Target, an IrrE N-terminal-like domain-containing protein (possibly a single domain of it): MTVNICGIPHKVIECEDNFNIDTHFGMIDYAKCEIKINKDLTEQGKKETICHEMVHGILVHLGYEEYSQNEQFVQALGNAIYQGFEIKEN

Starting antibody Fv: VH: EVQLVESGGGLVQPGGSLRLSCAASGFTLSDFRIHWVRQAPGKGLEWVAYIYPNKGSTDYADSVKGRFTISADTSKNTAYLQMNSLRAEDTAVYYCARYTRTPEDGRRVLKAYWGQGTLVTVSS VL: DIQMTQSPSSLSASVGDRVTITCRASQDIYYMLAWYQQKPGKAPKLLIYSASILQSGVPSRFSGSGSGTDFTLTISSLQPEDFATYYCQQLFDPSTTFGQGTKVEIK

The site centred on the target loop from Phe19 to Phe25, with an adjoining strand and nearby helices. The heavy chain met target Asp22, Thr23 and Phe25, while the light chain covered target Phe19, Asn20, His24, Met27 and Glu71. Antibody residues are labelled heavy or light and numbered sequentially along each chain. All structures and changes in binding were computed, and none was measured. Each round was compared with the parent, the best design up to that point.

In round 1, light Ser50His was predicted to be detrimental to binding. In the parent, this CDR-L2 serine hydrogen-bonded to target His24 and lay against Glu71. The variant could not be placed reliably on the target, so its contacts were unknown. An imidazole ring may have been too bulky for the space a small hydroxyl had occupied.

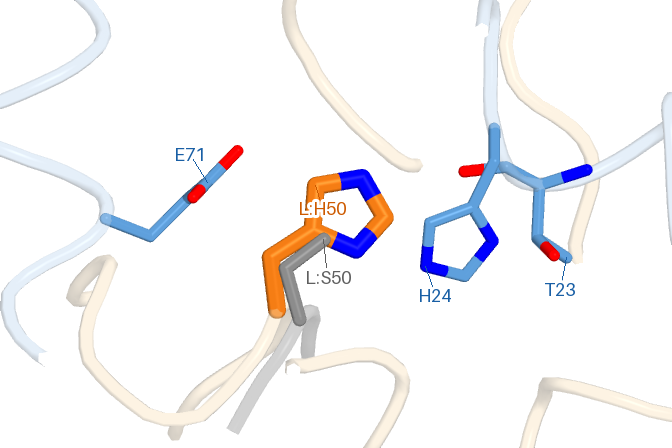
Light Ser50His beside target Thr23, His24 and Glu71, with the old side chain gray, the new one orange and target residues blue. Here and below, any dashes link polar atoms that lie close in one sampled model; the description keeps to bonds found in a majority of the models.

Round 2 made heavy Arg101His, and predicted affinity fell sharply as a result. The CDR-H3 arginine had formed a backbone-to-backbone hydrogen bond with target Asp22 and rested on Thr23 and Phe25. No dependable complex emerged with histidine, whose rigid, polar ring perhaps could not follow that surface as the arginine's flexible stem had.

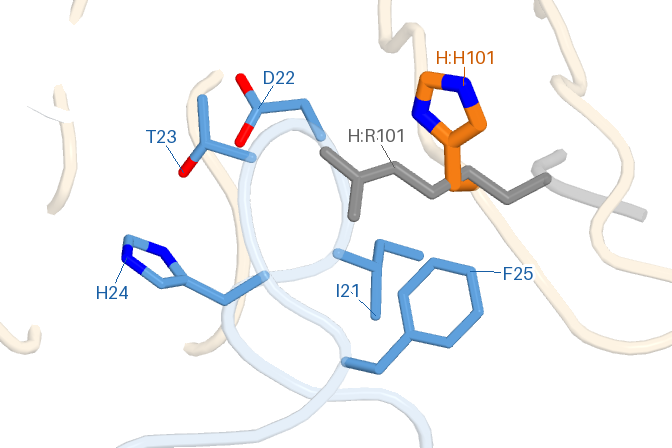
Heavy Arg101His with the target segment from Ile21 to Phe25.

The light Pro94Glu variant of round 3 was predicted to bind less avidly than the parent. The CDR-L3 proline had only grazed target Asn20, and the variant's binding position was uncertain. So faint a contact explained little, although proline may have helped to hold the loop in shape.

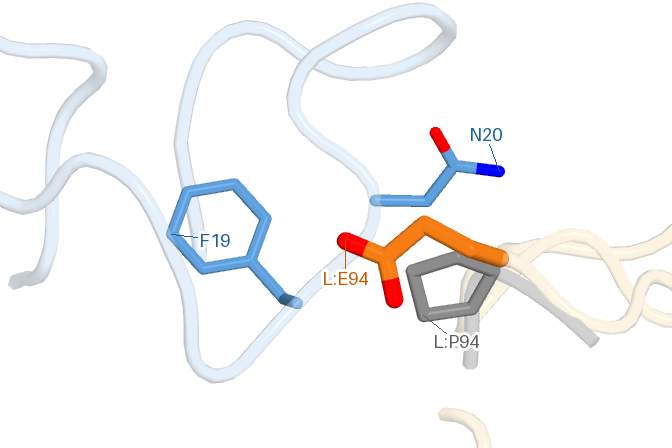
Light Pro94Glu near target Phe19 and Asn20.

Round 4 combined heavy Thr100Lys/Glu104Gly/Arg108Pro with light Leu91Gln, a set predicted to be detrimental. In the parent, heavy Thr100 touched target Asp22, heavy Arg108 lay on Phe25 and Gln75, and heavy Glu104 had no lasting contact. Light Leu91 covered target Thr23 and His24, with its backbone bonded to Asn20. The variant gave no trustworthy pose. A new glycine and proline could have reshaped CDR-H3, but no single substitution could be blamed.

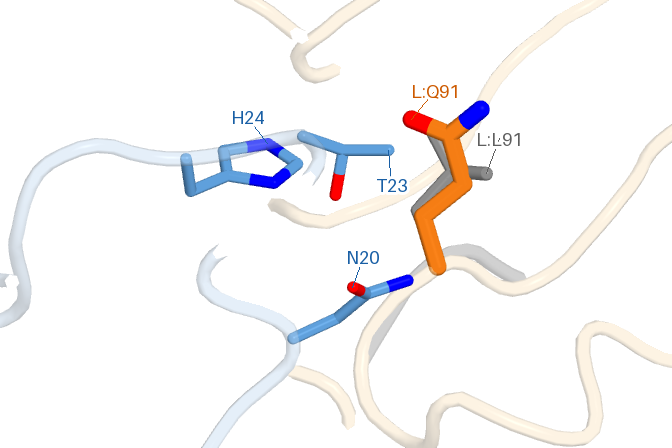
Light Leu91Gln beside target Asn20, Thr23 and His24.

With heavy Arg33Leu/Arg107His/Arg108Gln and light Pro94Met in round 5, computed affinity decreased. The set removed the salt bridge from heavy Arg33 to target Asp22 and replaced the arginine lying on Phe25 and Gln75. Heavy Arg107 and light Pro94 had merely brushed target Phe25 and Asn20, respectively. The new contacts were unresolved, and losing three arginines opposite an acidic target was a plausible but untested cause.

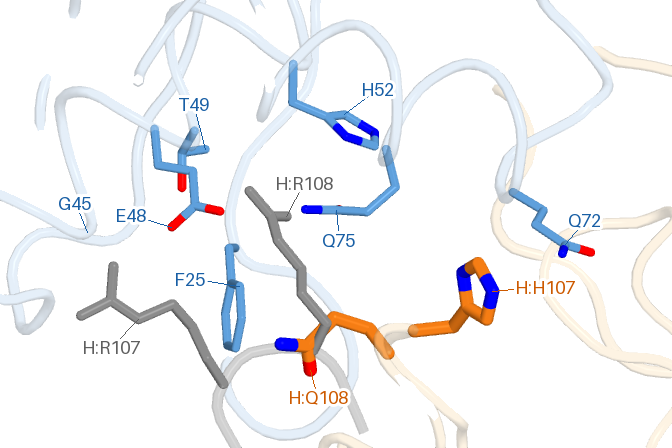
Heavy Arg107His/Arg108Gln near target Phe25, Glu48, Thr49, His52 and Gln75.

The round 6 variant, light Tyr30Asn/Ser50Asn/Leu91Met/Asp93Glu, was expected to bind far less avidly than the parent. It altered the ring resting on target Met27, the hydroxyl bonded to His24, the leucine over Thr23 and His24, and an aspartate at the edge of Asn20. Again the Fv found no clear placement. Enlarging light Ser50 echoed round 1, though the four effects could not be separated.

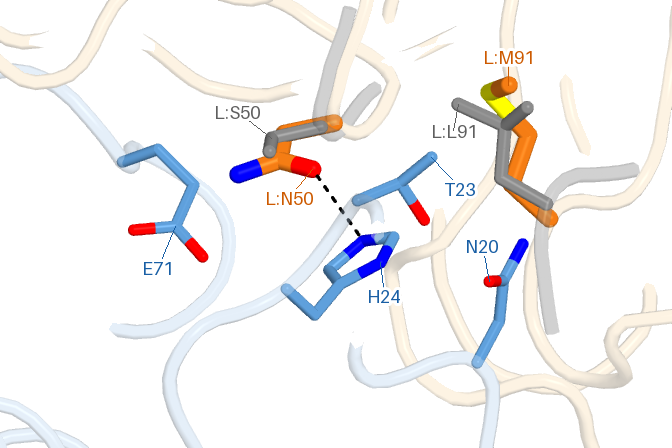
Light Ser50Asn/Leu91Met with target Asn20, Thr23, His24 and Glu71.

In round 7, heavy Arg101Leu was predicted to be beneficial. Leucine kept the backbone bond to target Asp22 and the packing on Thr23 and Phe25, and it also reached His24. Elsewhere, heavy Arg108 settled against target His52, the backbone of light Leu91 gained a bond to Thr23, and heavy Lys55 no longer sat near the like charge of target Lys39. The patch appeared to prefer an aliphatic side chain to a charged one or a polar ring. This variant became the parent.

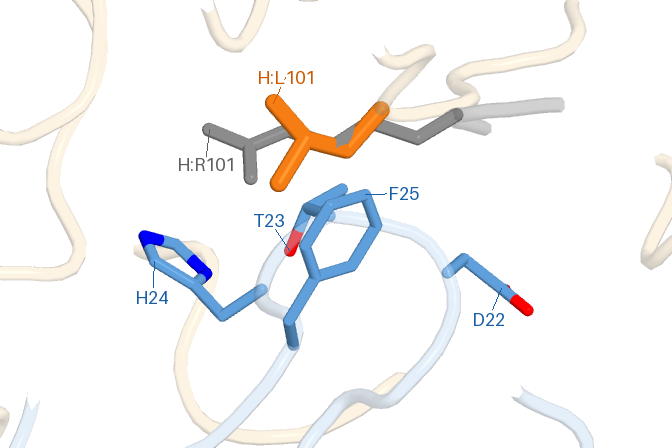
Heavy Arg101Leu against target Asp22, Thr23, His24 and Phe25.

Light Tyr31Pro, in round 8, lowered the modelled affinity. In this parent, the CDR-L1 tyrosine packed against target His24 and Glu71 and hydrogen-bonded to the latter. Proline, which is short and has no hydrogen-bond donor, hardly reached either. Light Ser67 also lost its bond to target Gln69, and a new contact between heavy Arg108 and target Thr49 evidently did not compensate.

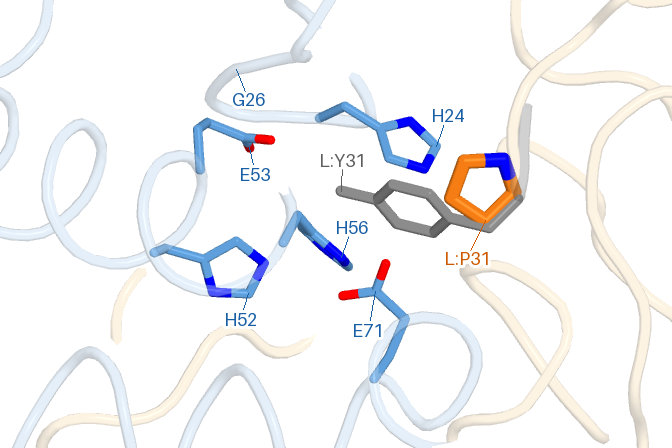
Light Tyr31Pro near target His24, Gly26, His56 and Glu71.

The light Leu91Ile variant of round 9 was expected to bind about as well as the parent and was not kept. Both isomers bonded through the backbone to target Asn20 and Thr23 and packed on Thr23 and His24. Main-chain bonds need no particular side chain, which probably explained the tolerance.

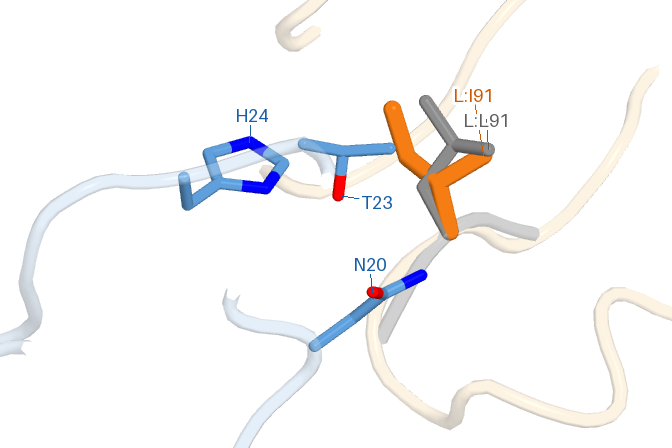
Light Leu91Ile beside target Asn20, Thr23 and His24.

For binding, light Tyr31Ser in round 10 was computed to be detrimental. Serine retained a hydrogen bond to target Glu71 but gave up the ring's packing on His24 and Glu71. In this parent, a hydroxyl so close to the backbone seemed unable to replace the larger residue.

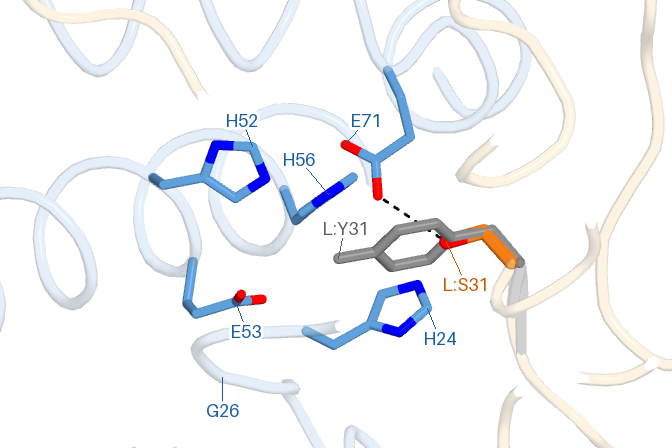
Light Tyr31Ser near target His24, Gly26, His56 and Glu71.

As a result of heavy Leu101Met in round 11, predicted affinity increased, and the variant became the parent. Methionine preserved the backbone bond to target Asp22 and the packing on Thr23 and Phe25, but lost leucine's contact with His24. The contacts therefore did not account for the gain. A flexible, unbranched hydrophobic chain may simply have fitted more comfortably.

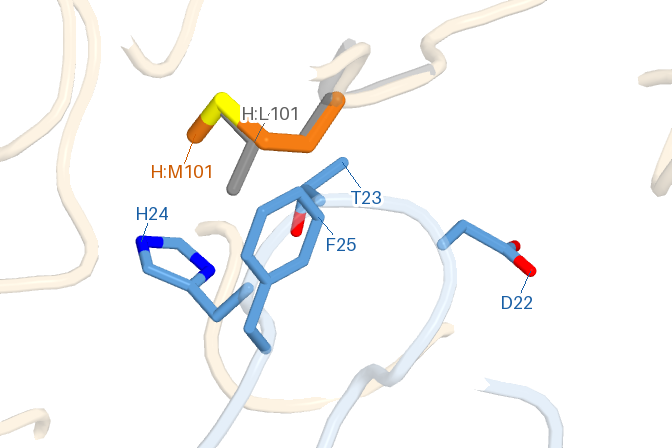
Heavy Leu101Met against target Asp22, Thr23, His24 and Phe25.

Round 12 joined heavy Met101Leu/Pro103Trp to light Ile53Leu/Leu91Glu, giving a variant expected to bind more avidly than the parent. Heavy Leu101 regained target His24, and heavy Trp103 extended the proline's contact with Phe25 to include Glu48. Light Leu53 lay on target Glu71 and Gln72 as isoleucine had. Light Glu91 kept the packing on target Thr23 and His24 and the backbone bond to Asn20, adding one to Thr23. Heavy Arg108 exchanged a hydrogen bond with target Thr49 for one with His52, and light Tyr31 lost a bond to the backbone of target Gly26.

Since leucine had just trailed methionine, the gain probably came from among the other substitutions. The broad indole was an attractive explanation, but it was never tested alone. All four were carried into the new parent.

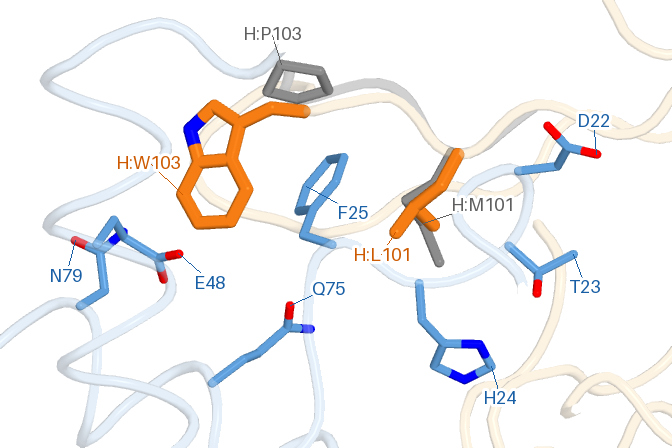
Heavy Met101Leu/Pro103Trp with target Asp22, Thr23, His24, Phe25 and Glu48.

In round 13, heavy Leu101Gly was predicted to be strongly detrimental. The backbone bond to target Asp22 survived, but the packing on Thr23, His24 and Phe25 vanished. Light Pro94 also left target Asn20, while light Tyr31 recovered its bond to the Gly26 backbone. The main-chain bond was apparently insufficient without a side chain to cover the patch, and glycine may also have loosened the loop.

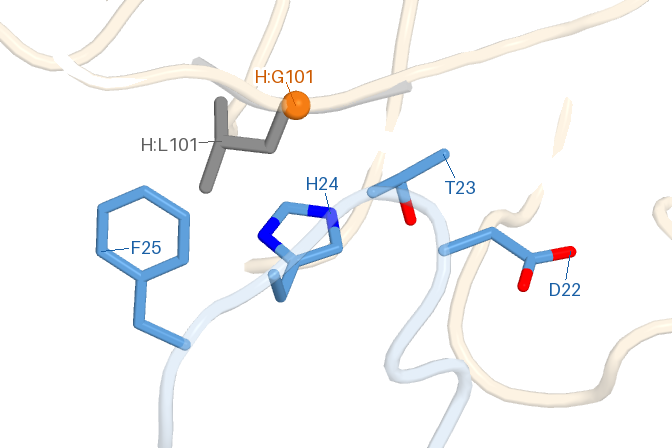
Heavy Leu101Gly opposite target Asp22, Thr23, His24 and Phe25.

With light Asp93Thr in round 14, computed affinity held, and the parent was retained. Aspartate had scarcely met target Asn20, whereas threonine formed a backbone hydrogen bond to it. Neighbouring light Pro94 lost its packing on the same residue, so the two changes may have cancelled.

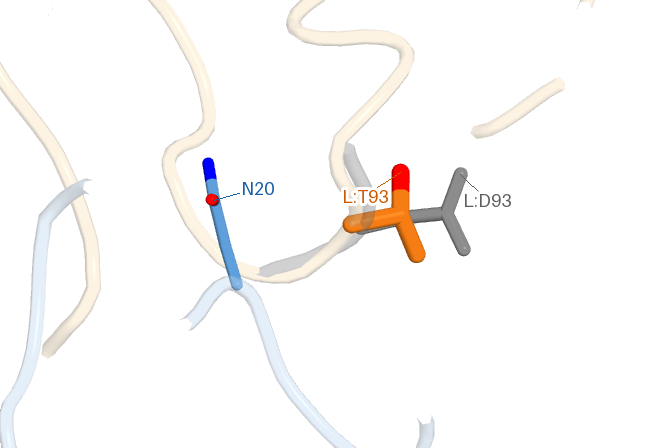
Light Asp93Thr beside target Asn20.

The light Tyr31Asn variant of round 15 was predicted to bind about as well as the parent and was not adopted. It traded packing on target His56 for a hydrogen bond to Glu71. Serine had bonded to Glu71 too and fared worse, but in an earlier parent whose tyrosine packed on His24 and Glu71. Either the ring now mattered less or the amide fitted better than the hydroxyl, and the contacts could not distinguish the two.

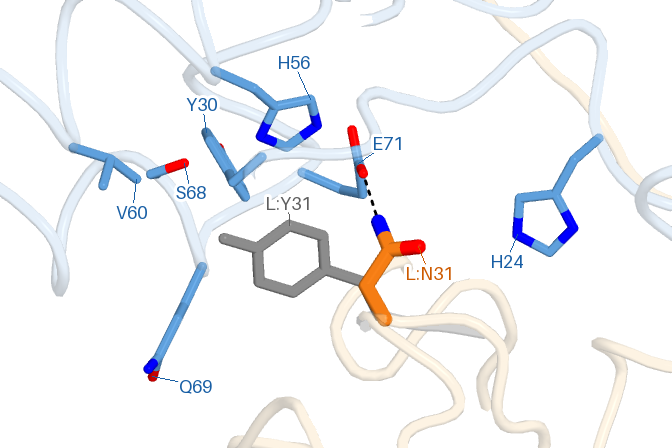
Light Tyr31Asn near target His24, His56, Gln69 and Glu71.

In round 16, heavy Phe32Tyr was predicted to be neutral and was left out. Neither ring at this CDR-H1 position made a persistent contact with the target, so the added hydroxyl presumably had no partner there.

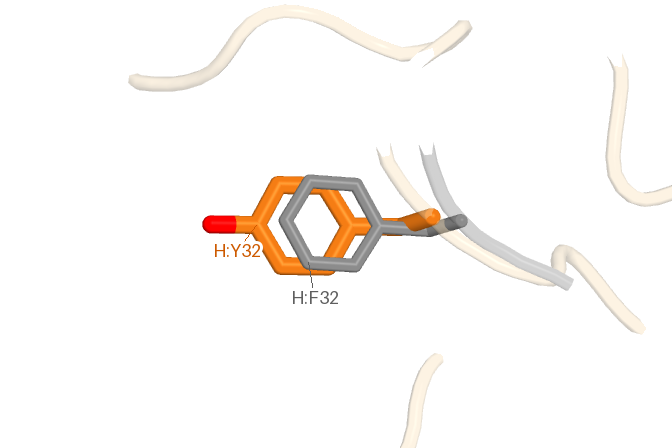
Heavy Phe32Tyr, with no target residue close enough to be drawn.

The best design overall came from round 12 and differed from the start by heavy Arg101Leu/Pro103Trp and light Ile53Leu/Leu91Glu. It was predicted to bind far better than the starting Fv, with a confidently modelled interface.

Final sequence: VH: EVQLVESGGGLVQPGGSLRLSCAASGFTLSDFRIHWVRQAPGKGLEWVAYIYPNKGSTDYADSVKGRFTISADTSKNTAYLQMNSLRAEDTAVYYCARYTLTWEDGRRVLKAYWGQGTLVTVSS VL: DIQMTQSPSSLSASVGDRVTITCRASQDIYYMLAWYQQKPGKAPKLLIYSASLLQSGVPSRFSGSGSGTDFTLTISSLQPEDFATYYCQQEFDPSTTFGQGTKVEIK

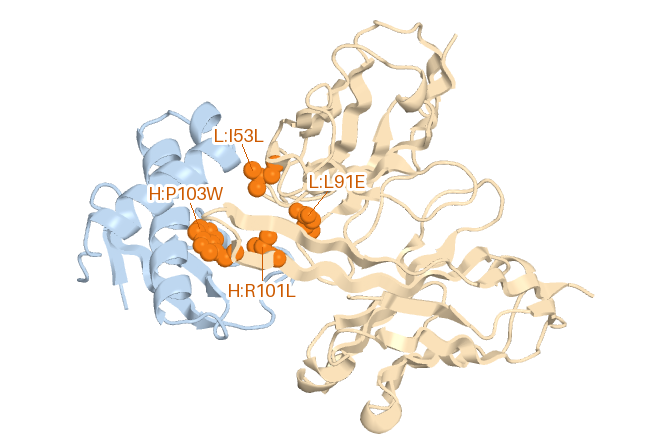
The final complex, with the target pale blue, the Fv pale orange and side chains that differ from the start shown as orange spheres.

The predictions favored a binder that gripped the target's Asn20 to Phe25 stretch with backbone hydrogen bonds and covered it with nonpolar side chains. Heavy position 101 gave the clearest evidence: methionine or leucine over target Thr23 and Phe25 outperformed arginine, while histidine and glycine were costly. Heavy Trp103 widened that cover, although its own contribution remained uncertain. Light positions 91 and 92 supplied backbone bonds to target Asn20, with leucine, isoleucine or, in combination, glutamate accepted at 91.

Around this core, the best model paired basic residues with target acids: heavy Arg33 with Asp22, heavy Lys55 with Glu16 and Asp40, and heavy Arg108 with Glu48. Light Tyr30, Met32 and Phe92 provided hydrophobic cover for target Met27. The predictions also favored the small light Ser50 at target His24, and tyrosine or, in the last parent, asparagine at light position 31. They argued against histidine at light 50, proline or serine at light 31, and glutamate at light 94. Replacing heavy Arg33 or Arg108 also looked risky, though each was changed only alongside other substitutions.